# Antibody Fv variants against competence protein ComEA

The starting design is an antibody Fv that sits across a patch of helix and loop on competence protein ComEA from Halomonadaceae. Every structure and binding outcome here comes from computation, not experiment.

Target sequence: MSTYLLSPLLAVLLTLAQPATALEPEPIDVNTATIEQLVHLPGIGPAKAQAIIAEREANGPFLDAMDLTRTEGIGAATVSLLEQHLSF

Starting design: VH: EVQLVESGGGLVKPGGSLRLSCAASGFTFSSHWMHWVRQTPEKRLEWVATILRGGGRGYFPDSVKGRFTISRDNAKNSLYLQMNSLRAEDTAVYYCARLIYYPLSPDDYPYDVWGQGTTVTVSS VL: DIVMTQTPLSLSVTPGQPASISCKSSQRLLDSDGVTGLNWYLQKPGQSPQLLIYYVSNRASGVPDRFSGSGSGTDFTLKISRVEAEDVGVYYCMQMYEIPFTFGGGTKVEIK

Computed backbone of the complex, before any changes:
């Protein structure tokens, strides 16, 4: 099937071209996001991303942006950077 | 001129309700978190409520949670505090405030904007 | 809740002399984005509170350089290098690191 040789490349192009919604400021759901998604948020590096995941696993999902401050190292200043990039 | 003007204070009996309003001018209201802060007769300052840029549920200390509601109308540059089930300990001067502006421009220092305050007295 | 403890409760200062106000938090105010949400306010008689210092050590717009802030962790200090008559009022520290946001109890500064 000759389409198999082009399908991975076409899937990559479709993924790269997928969707204006992925390029728009679509919010990231902090309660399901992977480390790879979290580290692209402003002010969030690998250590904070791991802390976010550990916190939601230990103490339950975040209710809203300000609830992120229960995560060690995330204060109101970091929340002010993140606010419009998040969903819950 | 950047300005916040509170209104709606007054005398109310315990268990009563009041709605405070705050009119904002001179800045892009929708780009800022907004707050209510109160000052008791003993001159203690207490944070009362915060609402984020787009609105939402608001955030409160345990002392008022469940009794107070914060809201904003970004089209009218207005902030509101609905106060229900008022108690004597809610007696205070209530300030509308823009407290934190972050991130900051390197060329500007931030400043807070506070209203003049509106007095709420809860007394039998 | 983070408790903010100010000392002293009051100061009586000879004009032109330095003053120092301490603010201690019940837990560390660490934010890994490079800011610590510890602010200082002055409320002059008959006025609303005004911001003096934000994020530990940054002077707000229009604040004279005789005001300085310092500290880290749980211990923060506001210093006035030479107190002037216009500096009379009540000084408050505030943490804006996590909700509930909390103020210190205030330090009244008077001229003697």
């Amino acid at each position: 099937m000759s389409t198999y040789l082009l399908s991975p490349l076409l899937a990559v192009l479709l993924t790269l071209a997928q969707p204006a919604t992925a390029l728009e400021p679509e919010p990231i759901d902090v309660n399901t996001a992977t480390i790879e998604q979290l580290v692209h948020l402003p002010g969030i590096g690998p250590a904070k991303a791991q802390a976010i995941i550990a916190e939601r696993e230990a103490n339950g999902p975040f209710l809203d942006a300000m609830d992120l401050t229960r995560t060690e190292g995330i204060g109101a200043a970091t929340v002010s950077l993140l606010e419009q990039h998040l969903s819950f | 001129e950047v300005q916040l003007v509170e209104s709606g204070g007054g005398l109310v009996k315990p268990g009563g309700s009041l709605r405070l309003s705050c009119a904002a001018s001179g800045f892009t209201f929708s780009s800022h978190w907004m707050h209510w802060v109160r000052q008791t007769p003993e001159k203690r300052l207490e944070w009362v409520a915060t609402i984020l840029r787009g609105g939402g549920r608001g955030y409160f200390p345990d002392s008022v949670k469940g009794r107070f509601t914060i809201s904003r109308d970004n089209a009218k540059n207005s902030l509101y505090l609905q106060m229900n089930s008022l108690r004597a300990e809610d007696t205070a001067v209530y300030y509308c405030a823009r407290l934190i502006y972050y991130p900051l421009s390197p060329d500007d220092y931030p400043y807070d904007v506070w209203g003049q305050g509106t007095t709420v007295t809860v007394s039998s | 809740d983070i408790v903010m403890t100010q000392t002293p409760l009051s100061l009586s200062v000879t004009p032109g002399q330095p003053a120092s106000i301490s603010c201690k938090s019940s837990q560390r105010l660490l934010d890994s984005d490079g800011v610590t949400g510890l602010n200082w306010y002055l409320q002059k008689p008959g006025q609303s509170p005004q911001l003096l210092i934000y994020y530990v050590s940054n002077r707000a717009s229009g604040v004279p350089d005789r005001f300085s802030g310092s500290g880290s962790g749980t211990d923060f200090t506001l210093k006035i290098s030479r107190v002037e008559a216009e500096d009379v009022g009540v000084y408050y520290c505030m943490q804006m690191y996590e909700i509930p946001f909390t103020f210190g109890g205030g330090t009244k500064v008077e001229i003697k």

Binder residues are marked HC (heavy chain) or LC (light chain), and unmarked residues are the target's. Numbering is sequential along each chain.

HC Trp33, HC Leu52 and HC Arg53 gather around Glu83, while HC Arg57 and HC Tyr59 hold Asp64. HC Tyr102 and HC Pro103 cover Leu81. The light chain's CDR-L1 and CDR-L3 meet the stretch from Gly73 to Thr78, largely through its backbone. Each round edits the template, meaning the best design so far, and is compared with it.

## Round 1: HC R53K and HC G54A

In CDR-H2, HC Arg53 packs against Glu83, forms a salt bridge with it and hydrogen bonds to the Ser80 backbone. HC Gly54 only grazes Glu83. The binder with both edits is predicted to underperform the template.

The lysine keeps just a backbone hydrogen bond to Glu83, and the alanine finds no lasting contact. Lysine probably cannot replace arginine's broad guanidinium group despite sharing its charge, though either edit could be responsible.

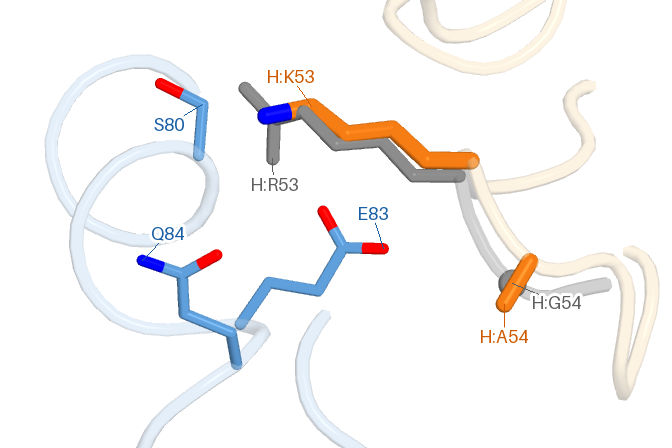
HC R53K and HC G54A beside Ser80, Glu83 and Gln84, with old side chains gray, new ones orange and target residues blue. The close-ups each come from a single predicted structure, whose polar contacts are dashed; a bond that most other predictions lack is treated as absent in the text.

## Round 2: LC Y97T

LC Tyr97 in CDR-L3 rests against Gly75 and shares a backbone-to-backbone hydrogen bond with Ala76. The computed call on LC Y97T: probably a neutral change.

Threonine keeps the backbone bond but loses the packing, and LC Asp31 loses its contacts with Gly75 and Thr78. The contacts do not explain why this costs so little. The template stays.

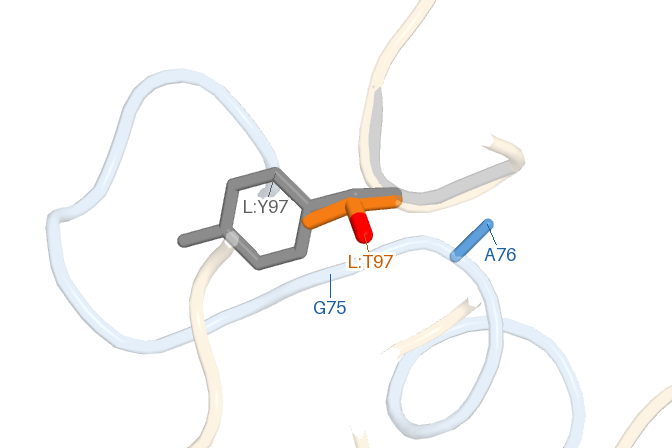
LC Y97T near Gly75 and Ala76, with the old binder laid onto the new pose.

## Round 3: HC R53Y and LC D33H

HC Arg53 supplies the salt bridge to Glu83, while LC Asp33 in CDR-L1 only brushes Ala77, Thr78 and Leu81. In silico, this variant's affinity declines relative to the template.

Its pose is too uncertain to read contacts from. Tyrosine cannot form the salt bridge, which is a plausible cause, but the histidine's share is unknown.

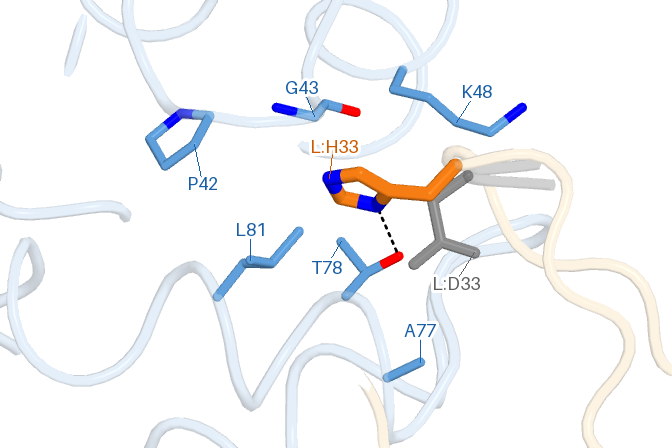
LC D33H with Gly43, Lys48, Ala77, Thr78 and Leu81.

## Round 4: LC F101Y

LC Phe101 in CDR-L3 lies against Ala76. Under LC F101Y, predicted affinity for the target goes down.

No reliable pose emerges. The edit adds only a hydroxyl, so this nonpolar spot may have little tolerance for extra size or polarity.

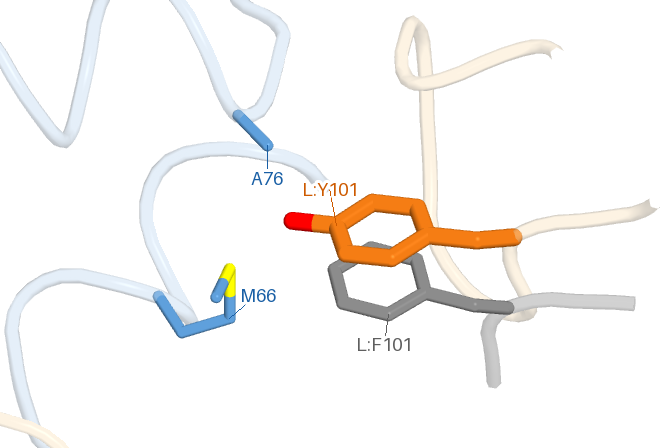
LC F101Y beside Met66 and Ala76.

## Round 5: HC L52Y

HC Leu52 in CDR-H2 presses against Glu83. The binder with HC L52Y is predicted to underperform the template by a wide margin.

The variant cannot be placed with confidence. One possibility is that the ring fits poorly where leucine sits and disturbs the neighbouring bonds to Glu83.

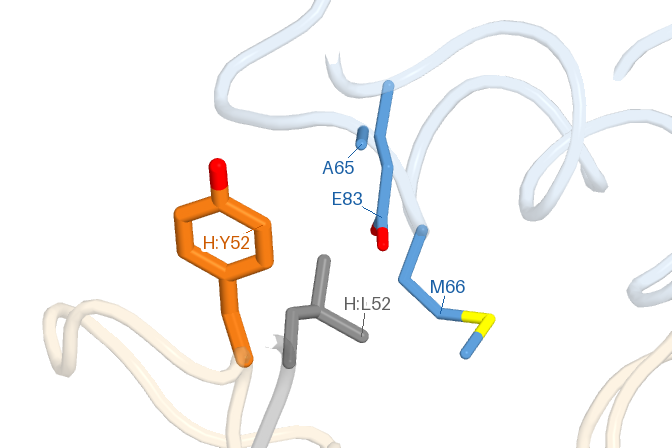
HC L52Y with Ala65, Met66 and Glu83.

## Round 6: LC D33N

LC Asp33, in faint contact with Ala77, Thr78 and Leu81, now changes alone. The computed verdict on LC D33N: probably a better binder.

LC Asn33 makes a hydrogen bond from its backbone to Thr78. Asparagine is about the size of aspartate but neutral, so removing a charge near LC Asp31 may let the loop settle closer. The edit joins the template.

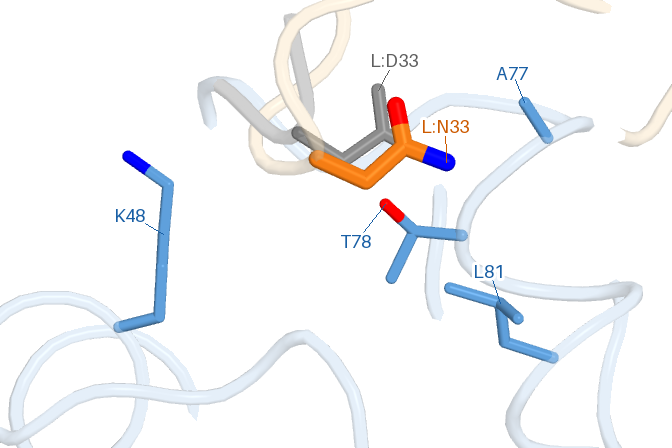
LC D33N with Lys48, Ala77, Thr78 and Leu81.

## Round 7: LC F101W

LC Phe101, the ring against Ala76, becomes tryptophan. In silico, affinity falls below the template's.

The indole reaches both Met66 and Ala76, but HC Arg53 stops packing against Glu83. Taken with the tyrosine result, this suggests that a larger side chain here unsettles the fit, even while adding contact locally.

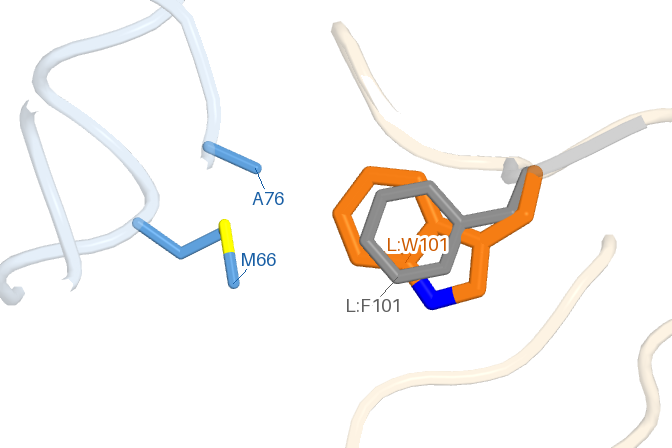
LC F101W near Met66 and Ala76, with the old binder laid onto the new pose.

## Round 8: LC S32R

In the current template, LC Ser32 of CDR-L1 touches Lys48, pairs backbones with Gly73 and hydrogen bonds to Thr78. Under LC S32R, modelled affinity goes down.

Arginine adds packing against Gly73 and a hydrogen bond to the Glu72 backbone. However, the Thr78 bond goes, as does the bond from LC Asp31 to the Ala77 backbone. A small hydroxyl probably suits this network better than a long, positive side chain beside Lys48.

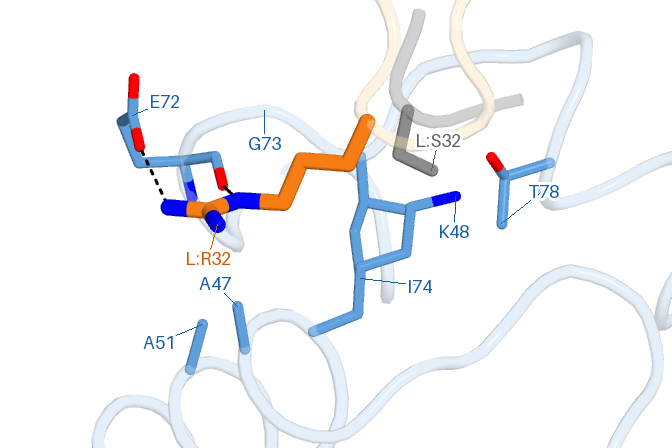
LC S32R with Lys48, Glu72, Gly73 and Thr78.

## Round 9: LC Y97K

LC Tyr97 now lies against Ile74 and Gly75, still bonded through its backbone to Ala76. The binder with LC Y97K is predicted to match the template.

Lysine keeps the Gly75 contact and the backbone bond but loses Ile74, while LC Asn33 gains contact with Ala77. As with threonine, the backbone seems to matter more than the ring. The edit is not carried forward.

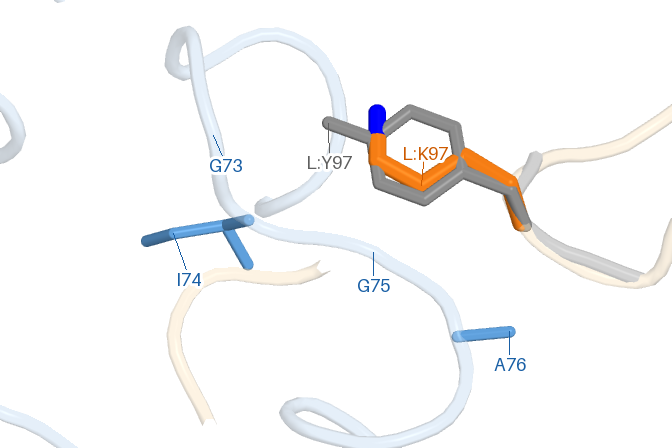
LC Y97K along Gly73, Ile74, Gly75 and Ala76.

## Round 10: HC Y59V and LC N33W

HC Tyr59 in CDR-H2 hydrogen bonds to Asp64 and leans on Asp64 and Met66. LC Asn33 bonds through its backbone to Thr78. The prediction for the pair: probably a worse binder.

Valine retains only Met66. Tryptophan keeps the Thr78 bond and adds packing against Gly43 and Leu81, and LC Phe101 picks up Met66. Losing the Asp64 contacts may outweigh these gains, but neither edit is tested alone.

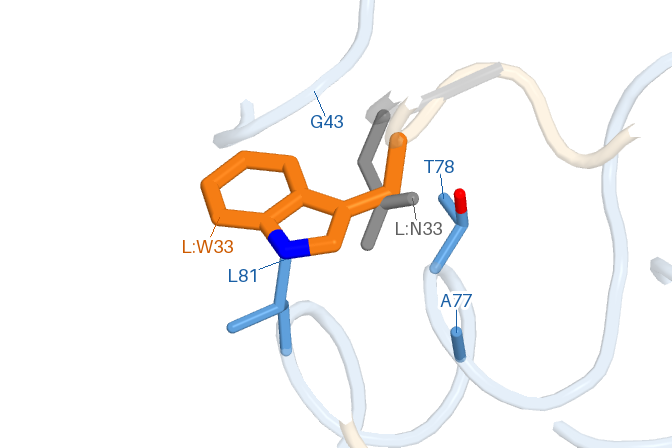
LC N33W with Gly43, Ala77, Thr78 and Leu81.

## Round 11: HC L52V

HC Leu52, packed against Glu83, becomes the shorter valine. In silico, affinity declines sharply relative to the template.

Valine hardly reaches Glu83. HC Trp33 gains packing there, but HC Arg53 loses its own, along with a hydrogen bond to Ser80. Since tyrosine also fares badly, leucine's particular length and shape probably support this whole cluster.

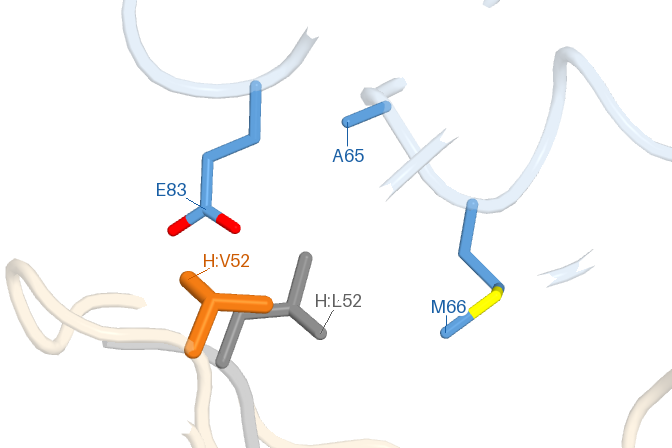
HC L52V with Ala65, Met66 and Glu83.

## Round 12: LC D31V and LC N33Q

LC Asp31 in CDR-L1 hydrogen bonds to the backbone from Gly75 through Thr78 and to the Thr78 side chain. LC Asn33 also bonds to Thr78. Under these edits, expected affinity drops.

Valine is left skimming Gly73, and LC Ser32 loses Lys48 and Gly73. Glutamine bonds to Thr78 and the Gly43 backbone, and packs against both as well as Ala77 and Leu81. The aspartate appears to cap the start of a target helix, which valine cannot do. That is the likelier cause, though the edits are not separated.

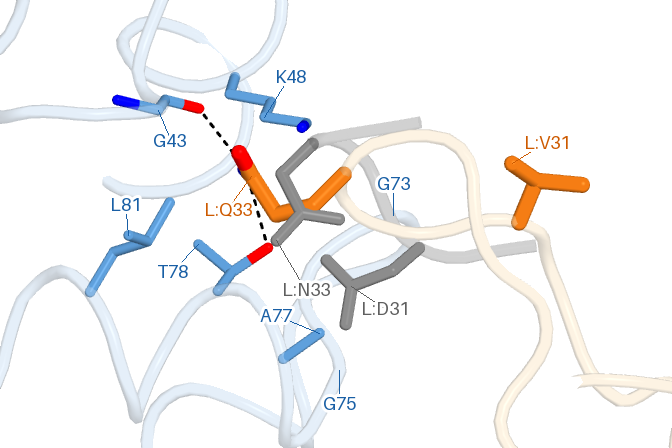
LC D31V and LC N33Q with Gly43, Gly73, Gly75, Ala77, Thr78 and Leu81.

## Round 13: LC S32Y and LC N33Y

LC Ser32 contacts Lys48 and Gly73, and both it and LC Asn33 hydrogen bond to Thr78. The binder with the two tyrosines is predicted to fall short of the template.

LC Tyr32 lies against Gly43 and Lys48, and LC Tyr33 against Thr78 and Leu81. Neither bonds to Thr78, and LC Asp31 loses its bond to the Ala77 backbone. Added packing seems a poor trade for hydrogen bonds in this loop.

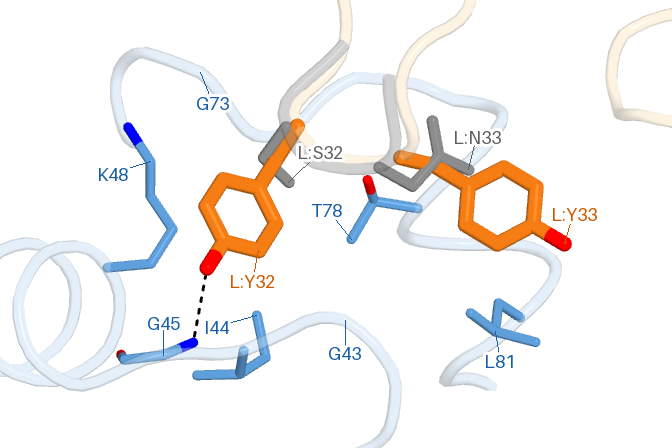
LC S32Y and LC N33Y with Gly43, Lys48, Gly73, Thr78 and Leu81.

## Round 14: HC Y101Q

HC Tyr101 in CDR-H3 rests against Ser80. The computed call on HC Y101Q: probably a better binder.

Glutamine makes only slight contact with Ser80, while LC Asn33 gains packing against Ala77. The local contacts do not explain the gain, though removing the ring may let nearby loops seat better. The edit enters the template.

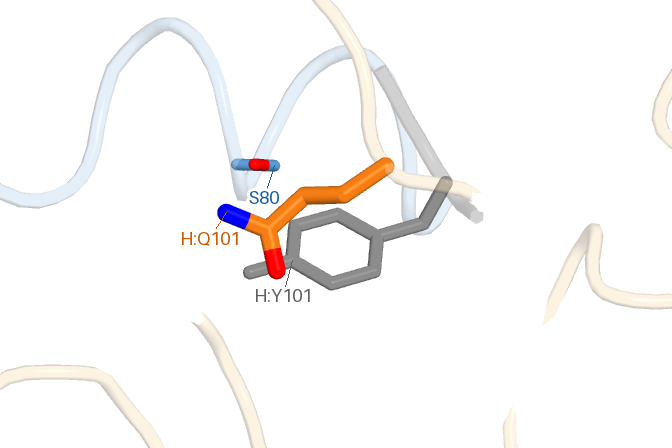
HC Y101Q beside Ser80.

## Round 15: LC Y97F and LC E98L

LC Tyr97 now spans Gly73 to Gly75 and hydrogen bonds to the backbones of Gly73 and Ala76. Its neighbour LC Glu98 scarcely meets Thr69. In silico, this variant's affinity improves over the template.

Phenylalanine keeps the packing against both glycines and the Ala76 bond, giving up Ile74 and the Gly73 bond. Leucine packs against Thr69, and LC Asn33 against Thr78. Leucine may suit the methyl group of Thr69 better than a charged side chain does, but the credit belongs to the pair. Both are carried forward.

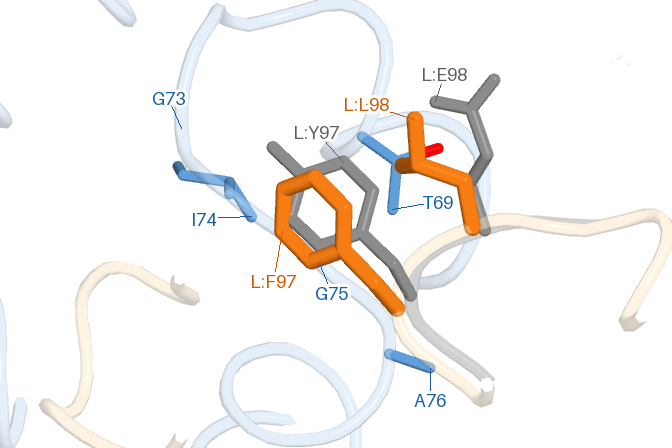
LC Y97F and LC E98L with Thr69 and Gly73 through Ala76.

## Round 16: LC F97D

LC Phe97 covers Gly73 and Gly75 and pairs backbones with Ala76. Under LC F97D, predicted affinity goes down.

Aspartate keeps only the backbone bond. LC Leu30 gains contact with Gly73, but LC Asp31 loses its hold on Gly75 and Ala76. Threonine sheds similar contacts without penalty in an earlier template, so a negative charge near LC Asp31 is a likelier cause than the missing ring.

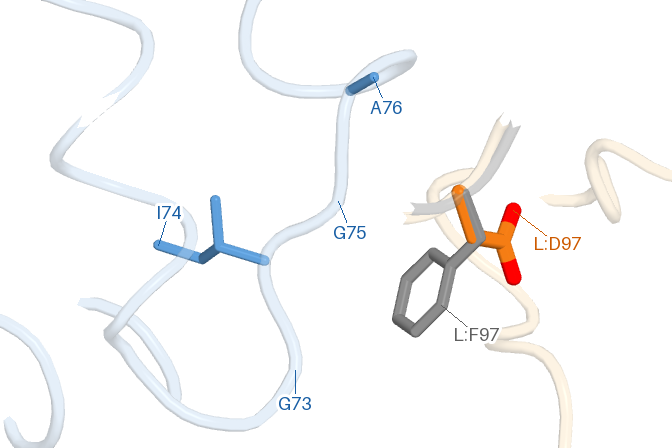
LC F97D along Gly73, Ile74, Gly75 and Ala76.

## What ComEA wants from a binder

The best design is the round 15 variant, carrying HC Y101Q, LC D33N, LC Y97F and LC E98L. It is predicted to bind far better than the start, with a confidently modelled interface.

Final design: VH: EVQLVESGGGLVKPGGSLRLSCAASGFTFSSHWMHWVRQTPEKRLEWVATILRGGGRGYFPDSVKGRFTISRDNAKNSLYLQMNSLRAEDTAVYYCARLIQYPLSPDDYPYDVWGQGTTVTVSS VL: DIVMTQTPLSLSVTPGQPASISCKSSQRLLDSNGVTGLNWYLQKPGQSPQLLIYYVSNRASGVPDRFSGSGSGTDFTLKISRVEAEDVGVYYCMQMFLIPFTFGGGTKVEIK

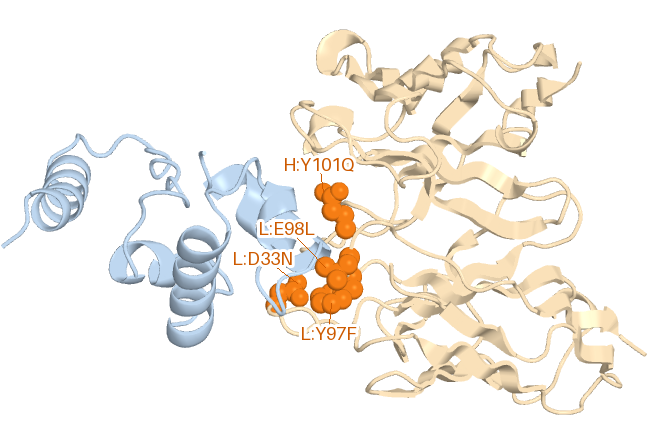
The whole final complex, with the target pale blue, the binder pale orange and side chains that differ from the start as orange spheres.

On the heavy chain, the predictions favor arginines and hydrogen-bonding aromatics facing the target's acids: HC Arg53 and HC Trp33 at Glu83, and HC Arg57 and HC Tyr59 at Asp64. Support for HC Trp33 and HC Arg57 comes from contacts alone. HC Leu52 is the most sensitive position tested, with large predicted losses for both a bigger and a smaller replacement.

On the light chain, they favor compact polar residues along Gly73 to Thr78: LC Asp31 for the exposed backbone, LC Ser32 for Thr78 and a neutral LC Asn33. Nonpolar side chains suit the adjoining surface, with LC Leu98 at Thr69, LC Ile99 at Met66 and LC Phe101 at Ala76. LC position 97 bonds through its backbone and accepts varied side chains.

The predictions argue against aspartate at LC positions 33 and 97, larger rings at LC position 101, and bulk in CDR-L1 that adds packing at the expense of hydrogen bonds.